Engineer: The target is a GWxTD domain-containing protein from Acidobacteriota.

Target sequence: MTALPARIGLSLATAAFAVGLFQAVPATAQEPLADSVYRHWLSQDVAYIIGDDERGAFLALQTDDERKRFAEQFWERRDPTPDTPENEAKAEHFRRIAYANSRFGSTFEGRAPGWMTQQGRIYIQFGPPDELEAHPSGGLSPSGFDNADPYEIWTYRPGARPSSGTVIFVDPGGAGNYRVLKQTMSR

Starting minibinder: DYKIDYYYKLVNEDGEWRLKVTIELYDPPSDSPVTIEFEAPPVKDFSDVEYFLEELRRSIADEFGDDEDSEYSRTFSRILDEFDEMVER

Backbone model:
């Protein structure tokens, strides 16, 4: 019984002793993510492309130096031209976010930014479609799809990319809120 | 009454976007539309496409407002001429 309380008390005393001995070092060793310039990196910047293992590893990091190196390595693993200073995969990813915010968002009525829309998600995940057919008034498409509400059909051709297929977005009631109706995307 | 519907298709070929517009003109009592297709010059970003389509929509709305029935024939012919000029510049 005395060993357990003494062990807990000794652990607290050991931590206090370590802090008193190396005060200059502990102040720079831990930087909370909430106060970091990286606080939105996981939930926004790379939200749609980061894997579960990478997400867990990032959350365990304790300093912005570690987060910086992690983000650099994250993009290096995705760099199609590792011998050049430019990382085209990184540049393309942020181009997609900016495009989604420009094309699919509306800040006029306080709506979500375009990258958070379902069209934004598909665009950021799969990139620009090879074909985009838009029916702002609905109606019959040449492909035989028919819908009374506004809709768009995005086509991703096989052979040029890992994923191919078709995504159909519908704007129920013409409210400007396009949702995935049907997706036949394959890897 | 006179109704105009349209749809458009953006096709990427080797990093270049081409815009194809289809306009369907409904003139009752006929329930078969007159279909007009045209192809815009190549575009580089979607703001060019949105600007072009919004200008086209405004032009059509200005031509077809709540005008008399006799205005439909002249407006229809002028829209066809304007669309032919806009395609293949």
């Amino acid at each position: 019984m005395t060993a357990l309380p003494a062990r807990i008390g000794l652990s607290l005393a050991t931590a206090a002793f370590a802090v008193g001995l190396f005060q200059a070092v502990p102040a720079t060793a831990q930087e909370p993510l909430a106060d970091s310039v990286y606080r939105h990196w996981l939930s926004q910047d790379v939200a749609y492309i980061i894997g579960d293992d990478e997400r867990g590893a990032f959350l365990a990091l304790q300093t912005d130096d570690e987060r910086k190196r992690f983000a650099e390595q994250f993009w290096e693993r995705r760099d199609p031209t590792p011998d050049t200073p430019e990382n085209e995969a990184k540049a393309e990813h942020f181009r997609r976010i900016a495009y989604a915010n420009s094309r699919f968002g509306s800040t006029f009525e306080g709506r979500a930014p375009g990258w958070m829309t379902q069209q934004g998600r598909i665009y950021i995940q799969f990139g620009p479609p090879d074909e985009l057919e838009a029916h702002p008034s609905g109606g019959l498409s040449p492909s035989g799809f028919d819908n009374a509400d506004p809709y768009e059909i995005w086509t991703y051709r096989p052979g040029a990319r890992p994923s191919s297929g078709t995504v159909i977005f519908v704007d129920p009631g013409g409210a400007g809120n396009y949702r995935v109706l049907k997706q036949t995307m394959s890897r | 009454d006179y109704k105009i519907d349209y749809y458009y298709k953006l096709v990427n070929e080797d990093g270049e976007w081409r815009l194809k517009v289809t306009i369907e003109l409904y003139d009752p009592p006929s329930d078969s539309p007159v279909t007009i297709e045209f192809e815009a010059p190549p575009v580089k970003d979607f703001s060019d496409v949105e600007y072009f389509l919004e200008e086209l929509r405004r032009s059509i709305a200005d031509e077809f407002g709540d005008d008399e029935d006799s205005e439909y024939s002249r407006t229809f012919s002028r829209i066809l001429d304007e669309f032919d000029e806009m395609v293949e510049r």

Analyst: Every structure and outcome here is a computed prediction, and none is a measurement.

Engineer: The first step is D5N. D5, on the binder's first strand, rests against target S137. If this variant were made, would it lose grip on the target?

Analyst: No, its predicted grip stays about the same. N5 only grazes S137, which suggests that neither the negative charge nor that contact matters much. The starting design remains the template, the best so far, on which each step builds.

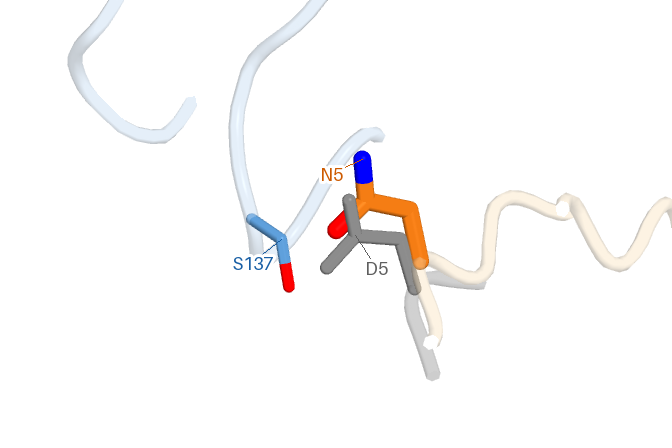
D5N beside target S137, with the old side chain gray, the new one orange and target residues blue. In every panel, a dashed line is a polar contact in that particular model; the text goes by what most predictions agree on, which may be fewer bonds.

Engineer: Binder W17, on the second strand, brushes target P128, P129 and D130, while F46, in the first helix, lies against target Y99. If W17F+F46A were made, would binding suffer?

Analyst: No, it is predicted to hold steady. Neither new residue keeps a lasting contact, so these aromatics seem dispensable for binding in this design. The template stands.

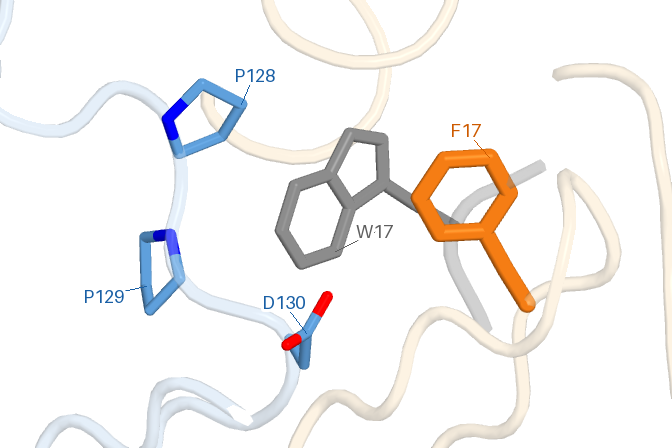
W17F with target P128, P129 and D130.

Engineer: Next is D5K+Y7A+E13D+R89N. On the binder's first strand, D5 touches target S137, and Y7 touches target H135 and P142. E13 and the terminal R89 have no stable partners. Would it bind better or worse?

Analyst: Better, by prediction, and this becomes the template. K5 and A7 keep S137 and H135 respectively, and both reach target L140, as does binder E24. N89 hydrogen-bonds to target R95, and D13 grazes target R157. Removing the bulky tyrosine may let L140 settle closer, and asparagine avoids a like charge beside R95, but no substitution can be credited alone.

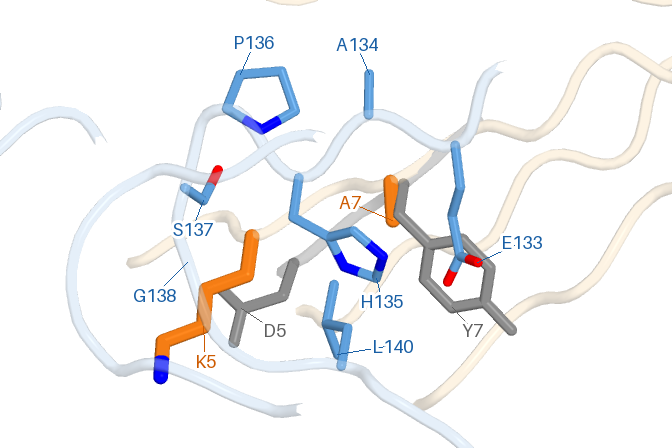
Y7A and D5K along target E133 to G138 and L140.

Engineer: Binder A7 now sits against target H135 and L140, and R78, in the second helix, has no regular contact. What's the binding outcome of A7V+R78Q?

Analyst: A predicted reduction, so the template stays. V7 keeps H135, but L140 loses contact with binder positions 5, 7 and 24. Q78 finds no partner. The branched valine may hold the target's loop away, though the two substitutions aren't separated.

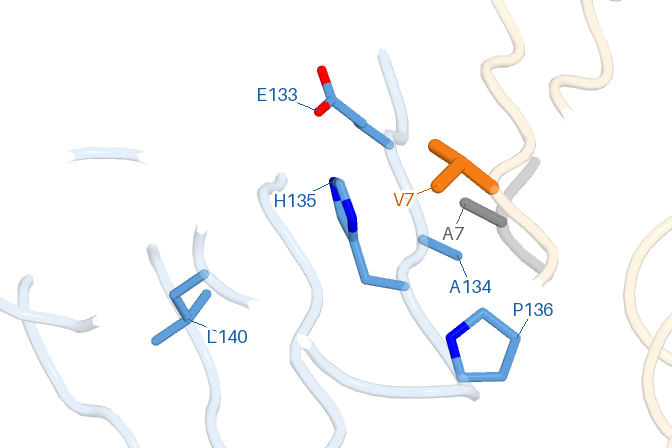
A7V with target E133 to P136 and L140.

Engineer: Binder N12 pairs its backbone with that of target D130 and also uses it to bond to target R157. R78 is still free. N12Q+R78V: keep or toss, binding-wise?

Analyst: Either, as predicted binding is about the same, and the template is unchanged. Q12 retains those bonds, presumably because they depend on the main chain. V78 makes no lasting contact, and the binder's hold on target P129 and R95 slips at no evident cost.

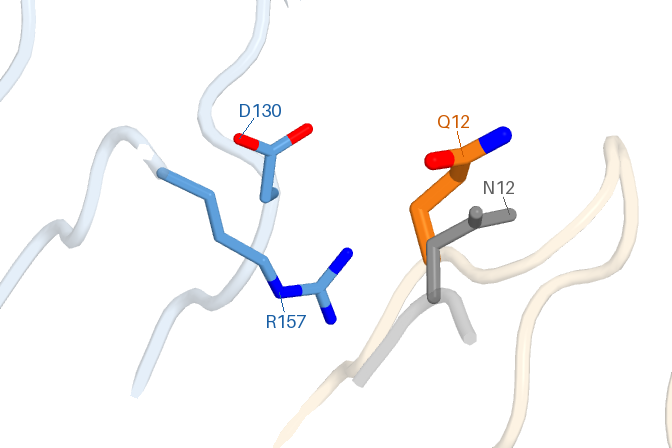
N12Q with target D130 and R157.

Engineer: Now A7V+Y8D+V11T+N89W. Binder A7 touches target H135 and L140, Y8 pairs with and lies against target A134, V11 touches target E131, and N89 bonds to target R95. Would this variant lose grip?

Analyst: Yes, its predicted grip loosens drastically, and it is dropped. No reliable bound arrangement emerges, so contacts can't explain the loss. Aspartate is a poor strand former and might disrupt the pairing at position 8, but any of the substitutions could contribute.

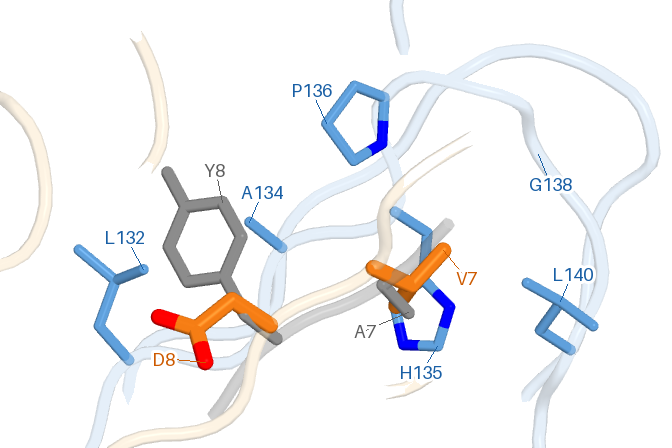
Y8D and A7V overlaid on the template's pose, near target L132, A134, H135, P136, G138 and L140.

Engineer: In the binder's second helix, R78 has no stable partner and E82 forms a salt bridge with target R103. If R78S+E82N were made, would binding suffer?

Analyst: No, predicted binding actually improves, giving a new template. S78 rests against target P136, while N82 hydrogen-bonds to R103 and touches target L132. Binder E71 and R74 gain bonds to target S137, although Y6 loses its own. The shorter side chains may together let the helix lie closer.

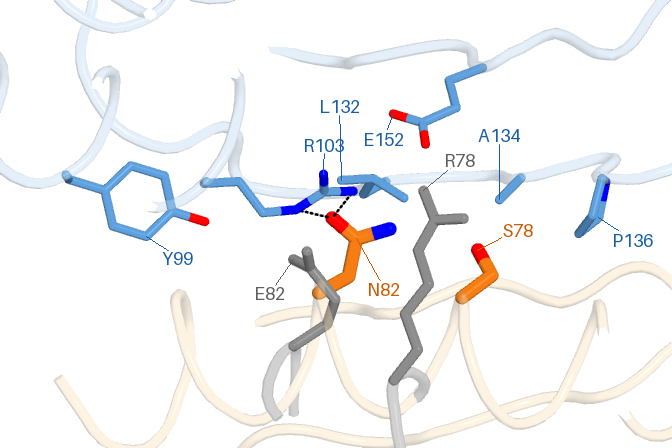
E82N and R78S with target Y99, R103, L132, A134, P136 and E152.

Engineer: Binder E24, on the second strand, hydrogen-bonds to the backbone of target L140. R74, in the second helix, touches target P136 and bonds to S137. Would it bind better or worse after E24K+R74E?

Analyst: Worse, the predictions say, so both substitutions are left behind. Neither new residue holds the target, and binder E71 and S78 also let go of the loop at P136 and S137. The charge reversals probably remove suitable hydrogen-bonding partners for this loop, though their shares are unknown.

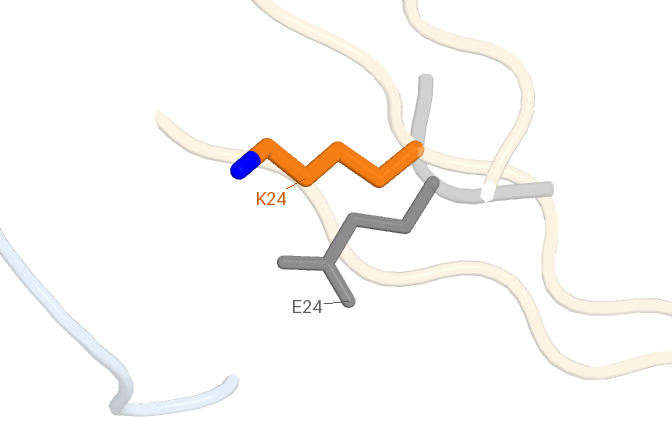
E24K, with the old binder overlaid on the new pose and no target residue near enough to draw.

Engineer: Binder V11, on the first strand, leans on target E131. What's the binding outcome of V11I?

Analyst: A predicted improvement, and it joins the template. I11 still leans on E131, while binder K9 loses its salt bridge there, so the contacts don't explain the gain. Isoleucine suits a strand as valine does, and may cover a little more of the glutamate's carbon chain.

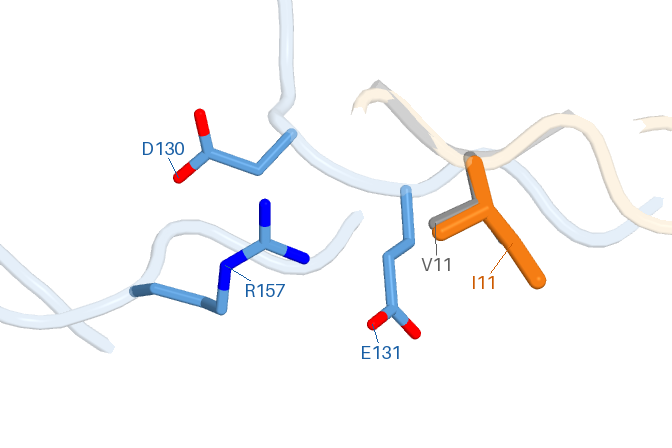
V11I with target D130, E131 and R157.

Engineer: Binder E85, late in the second helix, lies against target Y99 and R103. E85L: keep or toss, binding-wise?

Analyst: Keep it as the new template, because predicted binding improves. L85 nestles among target Y99, F104, Y123, P129 and W154, and its backbone bonds to Y99. Binder D81 and D84 gain hydrogen bonds to target R103 and Y99 respectively. Leucine appears to fit a largely aromatic pocket where burying a carboxylate would be costly.

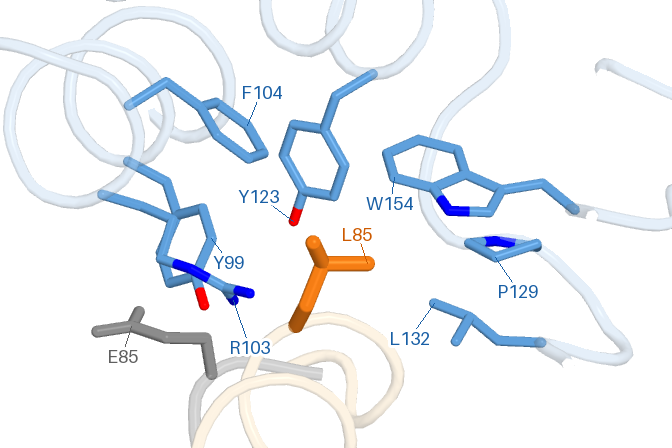
E85L with target Y99, R103, F104, Y123, P129, L132 and W154.

Engineer: Then Y6T+Y8E+E24I+L85D. Binder Y6 skims the target's stretch from H135 to L140, Y8 pairs with target A134 and touches P136, E24 touches target L140, and L85 occupies that pocket. Would this variant lose grip?

Analyst: Yes, its predicted grip loosens severely, and the template stays. There is no trustworthy pose to inspect. A charged aspartate at the hydrophobic pocket is a plausible cause, as is an acid at position 8, but neither is isolated.

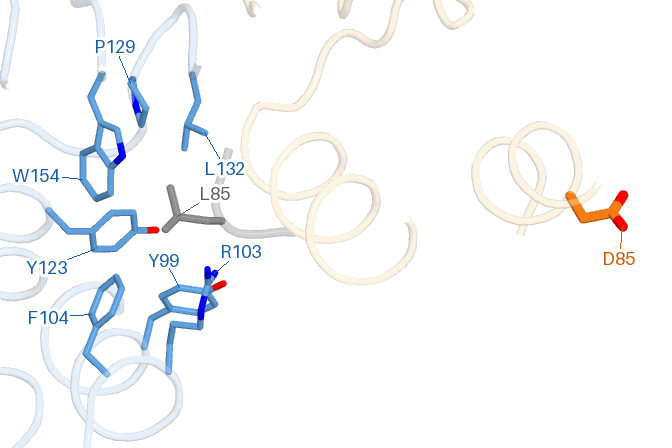
L85D overlaid on the template's pose, with target Y99, R103, F104, Y123, P129, L132 and W154.

Engineer: Consider Y8M+N82Y+L85W+M86K. Binder Y8 lies on target A134 and P136, N82 bonds to target R103 and E152, L85 fills the pocket, and M86 covers target P129, E131 and L132. Would binding suffer?

Analyst: Yes, predicted binding suffers badly, so none is kept. M8 retains only the backbone pairing. Y82 touches target A134 and E152 without the hydrogen bonds, W85 misses target F104 and W154, and K86 merely brushes target Y99. Tryptophan may be too large to seat deeply, and lysine is a poor cover for a nonpolar patch, though the blame can't be divided.

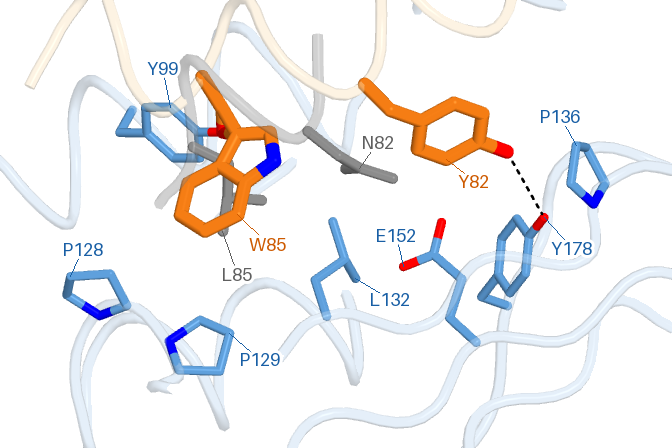
L85W and N82Y with target Y99, P128, P129, L132, P136, E152 and Y178.

Engineer: Binder D14, in a loop, grazes target R157. D81 bonds through its backbone to target R103, D84 bonds to target Y99, and L85 is in the pocket. Would it bind better or worse after D14S+D81E+D84G+L85I?

Analyst: Far worse in the prediction, and the template stands. The binder shifts position, and none of the new residues keeps a stable contact. Glycine tends to weaken a helix, and isoleucine branches closer to the backbone than leucine does, so either might unseat this end of the helix.

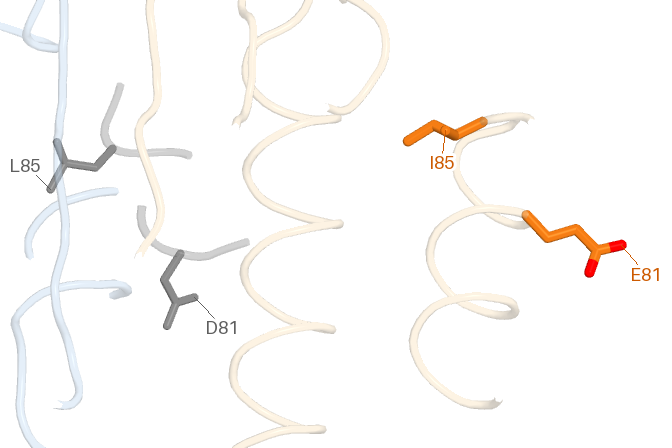
L85I and D81E, with the old binder overlaid on the new pose and no target residue near enough to draw.

Engineer: Binder L10, on the first strand, pairs backbone to backbone with target L132. What's the binding outcome of L10M?

Analyst: No meaningful shift is predicted, so leucine stays. M10 keeps the pairing, which probably needs only a side chain compatible with the strand.

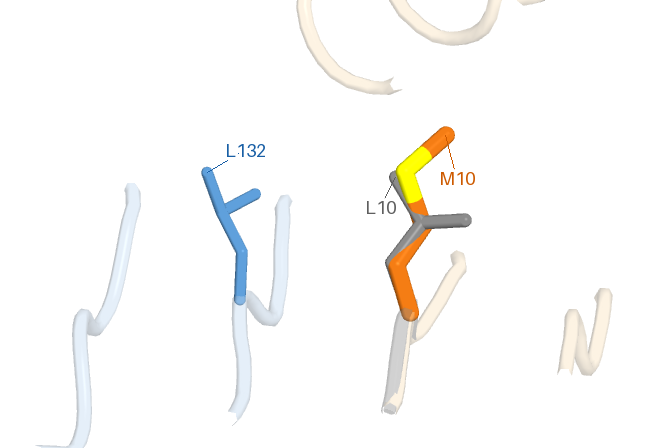
L10M with target L132.

Engineer: Binder M86, in the second helix, covers target P129, E131 and L132. M86F: keep or toss, binding-wise?

Analyst: Either, since predicted binding is similar, and methionine stays. F86 covers the same patch plus target D130, while binder A7 and E24 lose target L140. The site seems to accept either large nonpolar side chain.

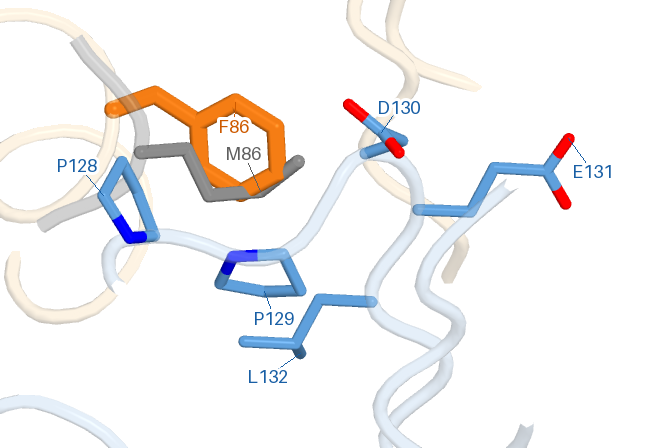
M86F with target P128 through L132.

Engineer: Which design is best overall?

Analyst: The one carrying D5K+Y7A+V11I+E13D+R78S+E82N+E85L+R89N, which is predicted to bind far better than the start, with a confidently modelled interface.

Final sequence: DYKIKYAYKLINDDGEWRLKVTIELYDPPSDSPVTIEFEAPPVKDFSDVEYFLEELRRSIADEFGDDEDSEYSRTFSSILDNFDLMVEN

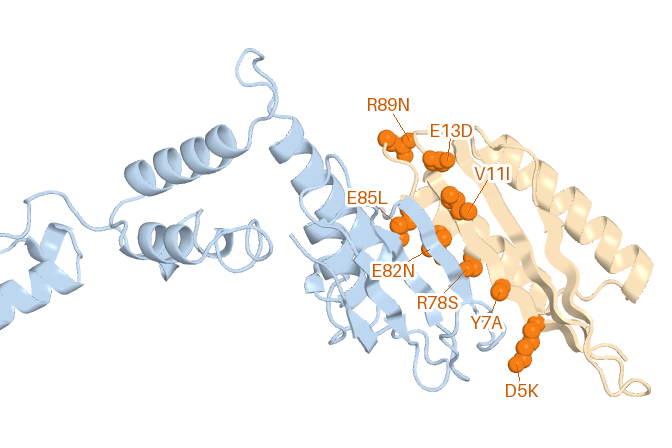
The final complex, with the target pale blue, the binder pale orange and side chains that differ from the start as orange spheres.

Engineer: What does this target want from a binder?

Analyst: The predictions favor a strand whose positions 8, 10 and 12 pair with the backbone of target A134, L132 and D130. Conservative substitutions are tolerated at 10 and 12, and isoleucine beats valine at 11. On the binder's second helix, they favor leucine at 85 in the pocket of target Y99, F104, Y123, P129 and W154, with methionine or phenylalanine at 86.

Less certainly, since these changes come in groups, they favor alanine at binder position 7, serine at 78 and asparagine at 82, near target R103 and E152. The same caution applies to what to avoid: acids at binder position 8, reversing the charges at 24 and 74, glycine at 84, lysine at 86, and charged, oversized or beta-branched side chains at 85.